The target is an MmcQ/YjbR family DNA-binding protein from Mycetocola.

Target sequence: MSTLDHAQYAHWDAVACALPGADATYPFGPDARVFRVLGKMFGMISEARSPLWLTLKVDPVRGDLLCRDFPAITPGYHMNKRHWITVVLDESVPPDLIEDLIVEAHERAAAGLTRADRIRLAALAGED

Starting antibody Fv, numbered sequentially along each chain: VH: EVTLKESGPALVKPTQTLTLTCTFSGFPLSTVGVQVGWIRQPPGKALEWLANIRPFISTYYNPSLKNRLTISKDTSKNQVVLTMTNMDPVDTATYYCARVMLLTFDVWGQGTMVTVSS VL: DIQMTQSPSSLSASVGDRVTITCLASEDIDDDLAWYQQKPGKAPKLLIYAADNLESGVPSRFSGSGSGTDYTLTISSLQPEDFATYYCQQDYSYPWTFGGGTKVEIK

Computed backbone of the complex, before any changes:
């Protein structure tokens, strides 16, 4: 990985993993780091890309607008009625926007949790 | 205890700009996953979503009103501000601010009635 | 935009009755639906989120069900304090939209 890629990886991995109930694994092989909230996928870093790709779950309408407004944002993997975007981590997308998008992805995945898992998530979110 | 309270003028004239302030307590706007939103309700009619704002940069607007709405924040004052331009008598409504958690409005302000007339 | 159609627009019921309110989305919203209760002169109150999850402090006589485009709020035994207007709201996609409301009145 380039110097830029190392810095982007370290920063965005830390942001994603700091979210309540978040973890990261490699379910699809060594180059795809997948972020989940209590088992529900919300994002992925494609580590074999340079610049790195960050793929995030997104609201369909917001995803379309982001792809229109930012050359570095493109449609991601699309499963059924779920929508995904890919952000090329080339520093052209404002960091504050990327942070909001990671939080939005986590929210979207968490909205589908069972009541038991939502209670567990709220307890984890209350921890300092 | 989480609370939100709307403040602003009770009466505006047609074409004027409405500015409403939501002052909240019991949570900082920097809370992970929080948003603050605005909803209005004309007398005797259904609720209508207006806008949401996130802690960092993202804002969301009802596209039927997007050319008229601006939502902003002052995190040091625990305030969110809604501005709506070119007011018309059809915009007469109770305006609510509310906290959003996990994409739902879980705590609402009491609302403020805004009447638009000459 | 996702249109939310509530029915009935109003109903009259007696204390103890089972009340059912329906909400129809113009497209599949994947259980991203909330129910709110609003009493006259008051702000709405969240009852149900994610179609079937009861908000903390809401009585167990309230329940939500449904999937896809068809959703239902049920009050198993209507109480005097349940006379209110009920709104569904989808949070699947922007803009977020509400149903037209269902007014529940005492018979």
């Amino acid at each position: 990985m380039s110097t830029l890629d190392h810095a982007q990886y370290a920063h965005w991995d830390a942001v994603a993993c700091a979210l309540p109930g978040a973890d990261a694994t490699y379910p699809f092989g060594p180059d795809a780091r997948v972020f989940r909230v209590l088992g529900k996928m919300f994002g992925m870093i494609s580590e074999a890309r340079s610049p790195l790709w960050l793929t995030l779950k997104v609201d369909p309408v917001r995803g379309d607008l982001l792809c229109r407004d930012f050359p570095a944002i493109t449609p991601g993997y699309h499963m059924n009625k779920r929508h995904w975007i890919t952000v090329v981590l080339d520093e052209s997308v404002p960091p504050d926007l990327i942070e909001d998008l990671i939080v939005e992805a986590h929210e979207r995945a968490a909205a589908g949790l069972t009541r038991a898992d939502r209670i567990r998530l709220a307890a984890l979110a209350g921890e300092d | 205890e989480v609370t939100l309270k709307e403040s602003g003028p009770a009466l505006v004239k047609p074409t004027q700009t409405l500015t409403l302030t939501c002052t909240f307590s019991g949570f900082p706007l920097s809370t992970v996953g929080v948003q603050v939103g605005w909803i209005r309700q004309p007398p005797g009619k259904a609720l209508e979503w207006l806008a949401n704002i996130r802690p960092f940069i993202s804002t969301y607007y009802n596209p039927s009103l997007k050319n008229r709405l601006t939502i902003s924040k002052d995190t040091s004052k625990n305030q969110v501000v809604l501005t709506m331009t070119n007011m018309d008598p059809v915009d007469t409504a109770t305006y609510y601010c509310a906290r959003v958690m996990l994409l739902t409005f879980d705590v609402w302000g009491q609302g403020t009635m805004v009447t638009v007339s000459s | 935009d996702i249109q939310m159609t509530q029915s009935p627009s109003s109903l009259s019921a007696s204390v103890g009755d089972r009340v059912t309110i329906t909400c129809l989305a113009s497209e599949d919203i994947d259980d991203d639906l909330a129910w709110y209760q609003q009493k006259p002169g008051k702000a709405p109150k969240l009852l149900i989120y994610a179609a079937d999850n009861l908000e903390s402090g809401v009585p167990s006589r309230f329940s939500g069900s449904g999937s896809g485009t068809d959703y239902t709020l049920t009050i198993s035994s209507l109480q005097p304090e349940d006379f209110a207007t009920y709104y569904c709201q989808q949070d699947y996609s922007y803009p977020w939209t509400f149903g037209g409301g269902t007014k529940v009145e005492i018979k």

Nothing here comes from an assay: every structure and every effect on binding is a model's prediction.

## Heavy-chain I57E

The CDR-H2 mutant I57E is expected to be a much weaker binder than its parent, the starting design. Heavy-chain I57 rests against the target's helical residues D96 and L97, and its backbone hydrogen-bonds to target D100. The mutant cannot be placed reliably on the target, plausibly because glutamate replaces a nonpolar surface with a negative charge among aspartates.

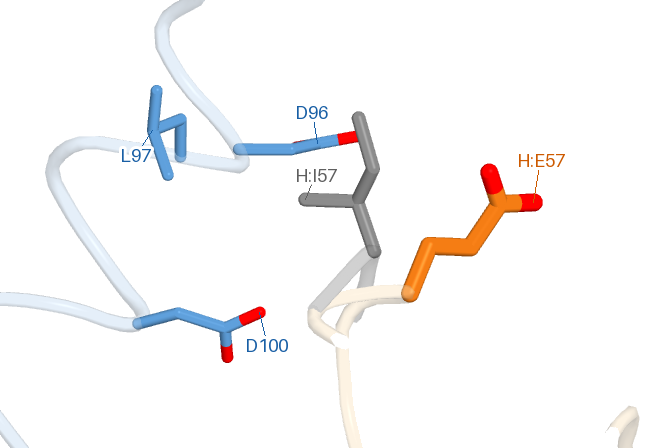
Heavy-chain I57E, with the old side chain in gray, the new one in orange, and target D96, L97 and D100 in blue. Only one of the repeated predictions is pictured each time, with dashes for its possible hydrogen bonds; only those that persist from model to model count as bonds in the text.

## Heavy-chain I57T + light-chain L54M

Predicted affinity is far lower for heavy-chain I57T + light-chain L54M, and no dependable complex emerges. Threonine is branched like isoleucine but brings a hydroxyl to the packing site at target D96 and L97. Light-chain L54, in CDR-L2, only grazes target R115, so the heavy-chain mutation is the likelier cause, although neither is tested alone.

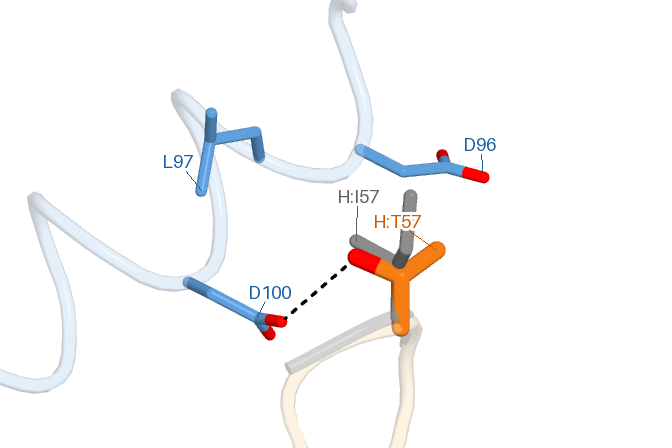
Heavy-chain I57T beside target D96, L97 and D100.

## Heavy-chain Y60F

The calculation favors Y60F in CDR-H2, and this mutant becomes the parent. Removing the hydroxyl sacrifices a hydrogen bond to target E104, while the ring still lies against target R62. A polar group must shed water to enter an interface, and this hydrogen bond may not repay that cost.

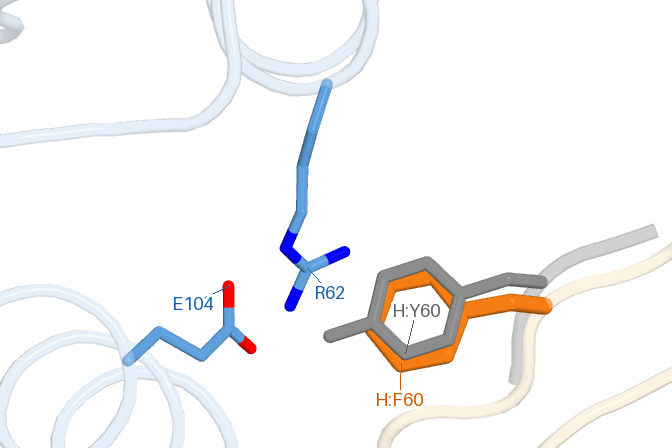
Heavy-chain Y60F with target R62 and E104.

## Light-chain S93N

S93N, in CDR-L3, leaves predicted affinity about the same and is not kept. Serine only brushes target D59, P60 and V61, whereas asparagine packs against P60 and V61 and hydrogen-bonds to the V61 backbone. Light-chain D32 and D91 gain salt bridges to target R82 and R108, respectively, but light-chain Y92 and Y94 lose backbone hydrogen bonds to target R108 and D59. The gains and losses appear to cancel.

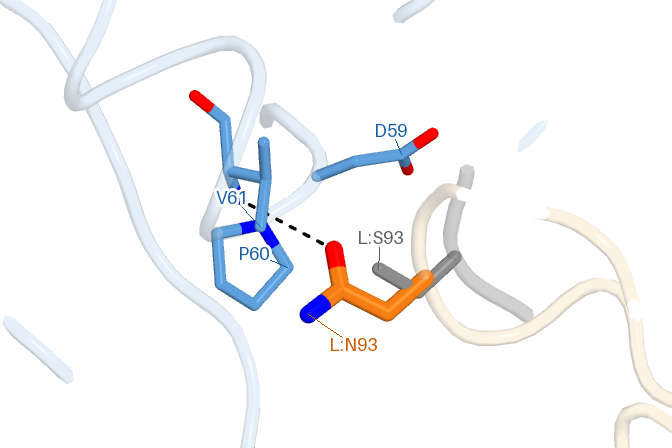
Light-chain S93N with target D59, P60 and V61.

## Heavy-chain F56K + S58D

The CDR-H2 mutant F56K + S58D is expected to be a weaker binder. Lysine gives up the ring's contact with target D96 but forms a salt bridge to target E99. Aspartate exchanges serine's side-chain hydrogen bonds to target R62 and D100 for a salt bridge to R62. It also lies near the like charges of target D100 and E104, and repulsion may outweigh the new ion pairs, though the effects of the mutations cannot be separated.

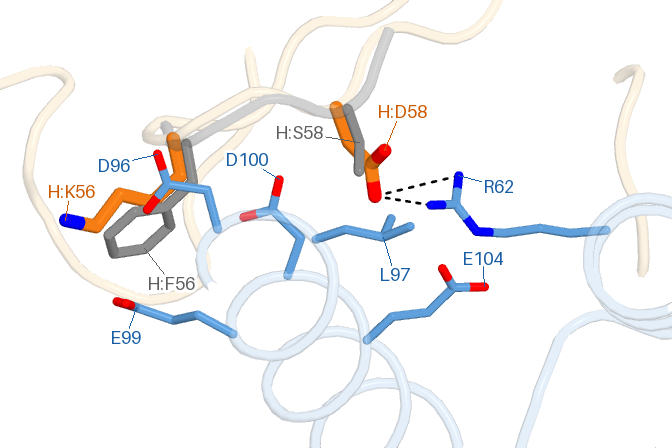
Heavy-chain F56K + S58D among target R62, D96, E99, D100 and E104.

## Heavy-chain S58W

S58W is strongly disfavored by the calculation. The parent's serine fits against target D100 and hydrogen-bonds to both it and R62. The mutant has no trustworthy bound structure, but a reasonable inference is that the bulky indole neither fits this space nor replaces the hydroxyl's bonds.

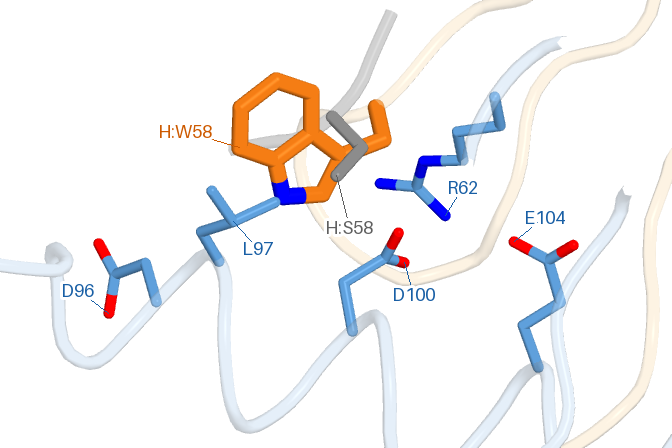
Heavy-chain S58W with target R62, D96, L97, D100 and E104.

## Heavy-chain F56N + S58Q

With F56N + S58Q, predicted affinity is much lower, and the binding geometry is uncertain. Asparagine removes the ring that covers target D96, E99 and D100. Glutamine can form hydrogen bonds but may be too long to reproduce those of serine. Either mutation could contribute to the loss.

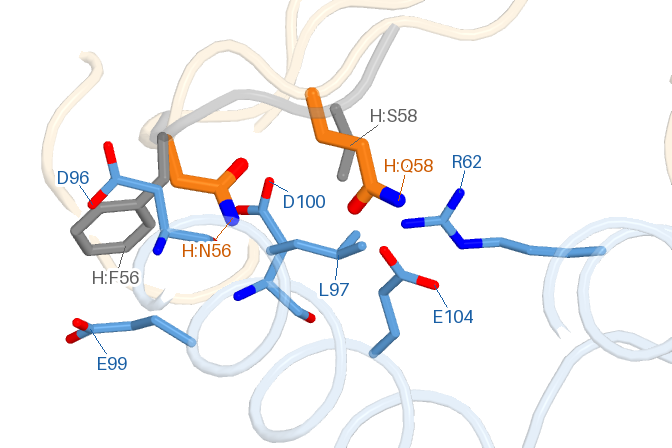
Heavy-chain F56N + S58Q, superimposed on the parent's pose, with target R62, D96, E99 and D100.

## Light-chain D91E

The calculation is essentially indifferent to D91E in CDR-L3, so the parent stays. Both residues hydrogen-bond to target R108 through their backbone, a contact that need not change when an acidic side chain grows by a methylene group.

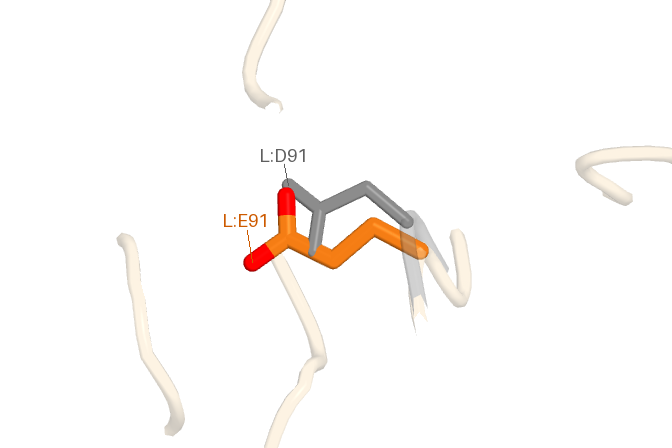
Light-chain D91E, with no target residue near enough to be drawn.

## Light-chain D91Y

D91Y is expected to be a much stronger binder, and the mutation joins heavy-chain Y60F in the parent. The backbone hydrogen bond to target R108 persists, so the residue's own contacts do not explain the gain. Elsewhere, light-chain D32 gains a salt bridge to target R82, light-chain N53 hydrogen-bonds to the backbone of target R115, and light-chain S93 settles against target P60. Tyrosine may help arrange the surrounding loops in a way that neither acidic residue does.

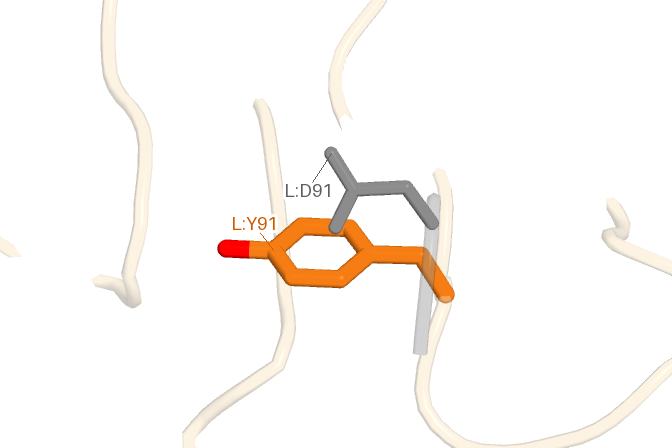
Light-chain D91Y, with no target residue near enough to be drawn.

## Heavy-chain L103K

Predicted affinity falls sharply with L103K in CDR-H3. The parent's leucine lies against R108 on a target helix, and the mutant yields no reliable complex. Arginine offers a nonpolar stem that leucine can cover, whereas lysine would probably be repelled by its positive tip.

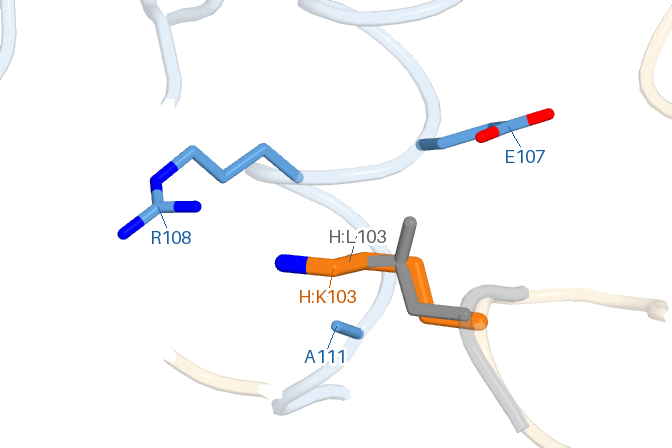
Heavy-chain L103K with target E107, R108 and A111.

## Heavy-chain M101Y

The CDR-H3 mutant M101Y is expected to bind about as well as the parent and is not carried forward. Methionine only skims target R118, and tyrosine does little more with R118 and L121. Heavy-chain V32 gains packing with target L19 and P20, as does light-chain Y92 with target H83, but light-chain D32 loses its salt bridge to target R82. The mutated position seems peripheral.

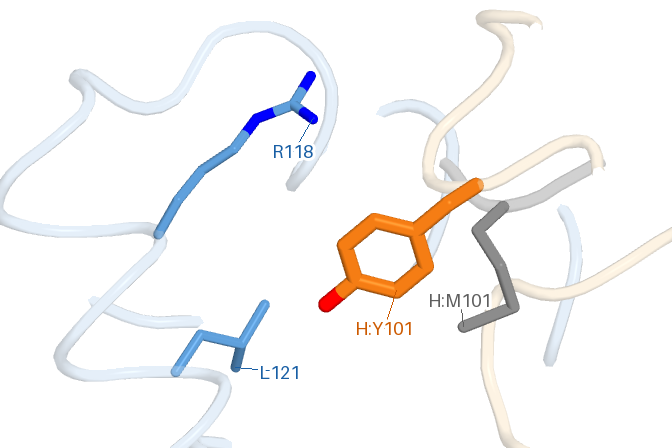
Heavy-chain M101Y near target R118 and L121.

## Heavy-chain G33H + S58H

The calculation disfavors G33H + S58H. In CDR-H1, histidine reaches further than glycine, touching target H106 and E107 and hydrogen-bonding to H106. Heavy-chain H58 lies against target L97 and D100 but lacks serine's hydrogen bonds to R62 and D100. The neighboring heavy-chain I57 also loses its backbone bond to target D100 and its contact with L97. Disruption of CDR-H2 may outweigh the added contacts, although G33H is not tested alone.

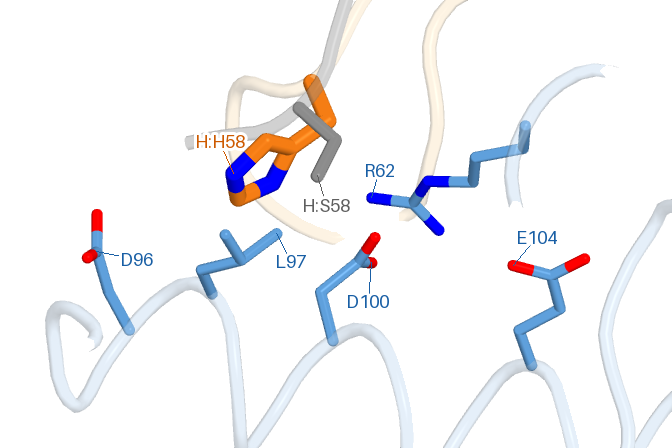
Heavy-chain S58H with target R62, D96, L97, D100 and E104.

## Heavy-chain F56G + I57V

Predicted affinity is higher for F56G + I57V, and both mutations enter the parent. Glycine gives up nearly all of the ring's contact with target D96, E99 and D100. Valine loses target L97 but keeps the packing against D96 and the backbone bond to D100. Heavy-chain L102 gains contact with target A111, while heavy-chain R54 no longer leans on target D100. A less bulky, more flexible CDR-H2 may seat the antibody more comfortably, but neither mutation can be credited alone.

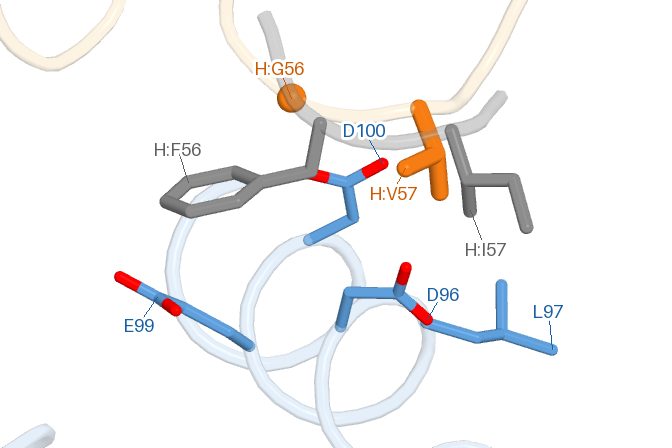
Heavy-chain F56G + I57V with target D96, L97, E99 and D100.

## Light-chain D32I

D32I, in CDR-L1, is expected to be a far weaker binder. The parent's aspartate forms salt bridges with target R82, in a loop, and R108, in a helix. Isoleucine makes no lasting target contact, and heavy-chain L102 also loses its packing against target A110 and A111. Negative charge between these arginines appears to help hold the wider interface together.

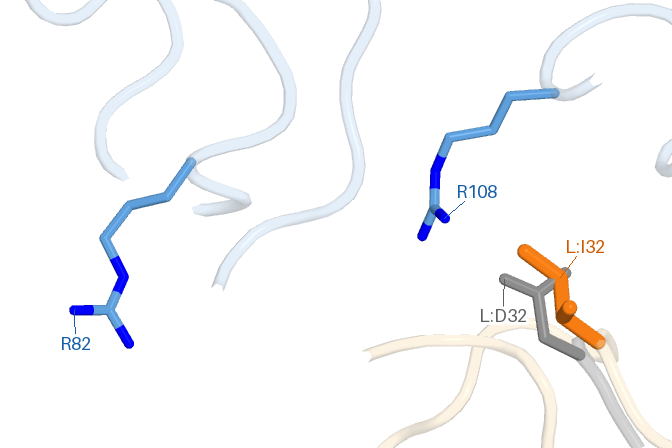
Light-chain D32I with target R82 and R108.

## Heavy-chain R54K + light-chain D32W

Heavy-chain R54K + light-chain D32W is heavily disfavored by the calculation, which finds no convincing bound arrangement. In the parent's CDR-H2, R54 forms salt bridges with target E104 and E107. Lysine retains the charge but may span these glutamates less well than the broad guanidinium group. Tryptophan removes the charge that pairs with target R82 and R108. Given the D32I result, that loss could suffice, so the effect of R54K remains unknown.

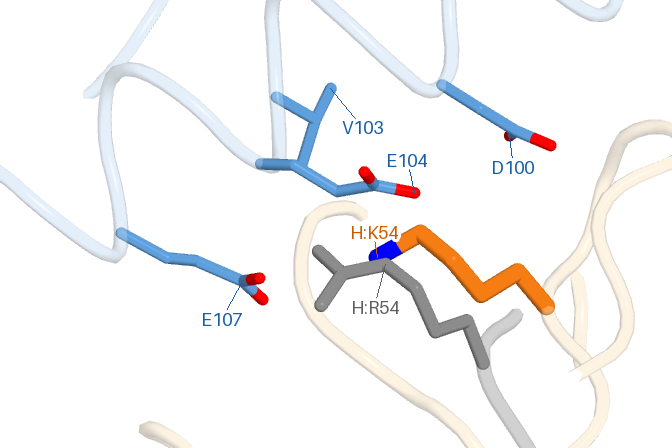
Heavy-chain R54K with target D100, V103, E104 and E107.

## Heavy-chain V57L

For V57L, predicted affinity is far lower, and the parent is retained. Valine touches target D96 and hydrogen-bonds through its backbone to D100, but leucine keeps no stable contact. Heavy-chain S58 also loses its hydrogen bond to target R62, and light-chain D28 its salt bridge to target K81. Leucine branches further from the backbone than valine or isoleucine, which suggests that shape matters here as well as hydrophobicity.

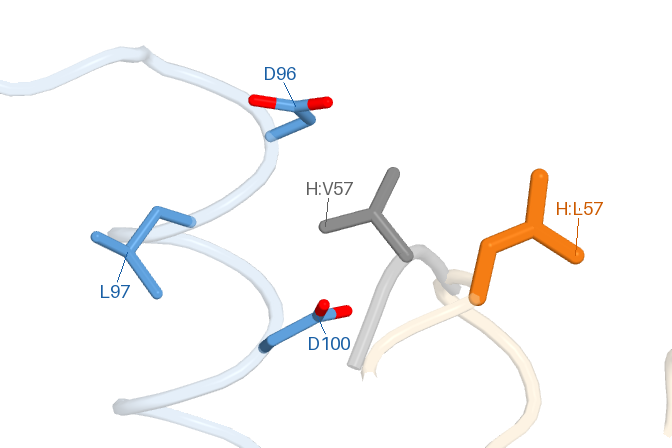
Heavy-chain V57L with target D96, L97 and D100.

## What the predictions favor

The best design of the series carries heavy-chain F56G + I57V + Y60F and light-chain D91Y, and its predicted affinity is far higher than that of the starting design.

Final sequence: VH: EVTLKESGPALVKPTQTLTLTCTFSGFPLSTVGVQVGWIRQPPGKALEWLANIRPGVSTFYNPSLKNRLTISKDTSKNQVVLTMTNMDPVDTATYYCARVMLLTFDVWGQGTMVTVSS VL: DIQMTQSPSSLSASVGDRVTITCLASEDIDDDLAWYQQKPGKAPKLLIYAADNLESGVPSRFSGSGSGTDYTLTISSLQPEDFATYYCQQYYSYPWTFGGGTKVEIK

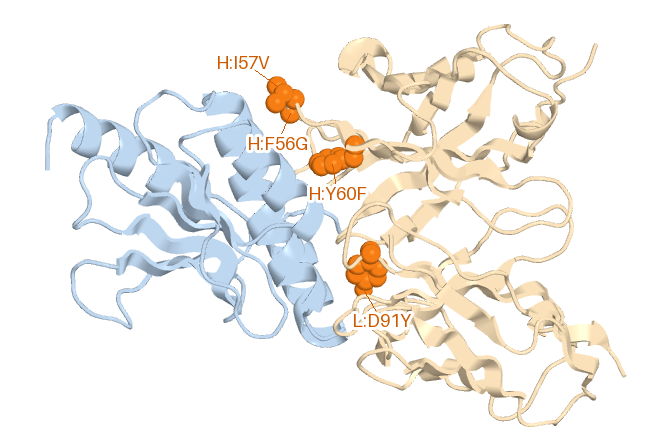
The final complex, with the target in pale blue, the antibody in pale orange, and side chains that differ from the start as orange spheres.

Against the target's acidic helical face and nearby R62, the predictions favor a compact CDR-H2. Heavy-chain position 57 does best with a nonpolar, beta-branched side chain, 58 with a small hydrogen-bonding serine, and 60 with phenylalanine over tyrosine. The ring at heavy-chain 56 is dispensable, at least alongside V57. In CDR-H3, leucines at heavy-chain 102 and 103 supply nonpolar packing around target R108, A111 and R118.

The favored design also matches the target's charges. Heavy-chain R54 meets target E104 and E107, while light-chain D28, D30 and D32 meet the basic patch of target K81, R82 and R108. Of these antibody residues, only D32 is tested by itself. At light-chain 91, tyrosine is preferred to an acid, apparently for indirect reasons.

The calculations argue against polar residues or leucine at heavy-chain 57, larger or acidic residues at heavy-chain 58, lysine at heavy-chain 103, and loss of the negative charge at light-chain 32. Added contacts tend to bring no predicted benefit when they come at the expense of existing hydrogen bonds and salt bridges.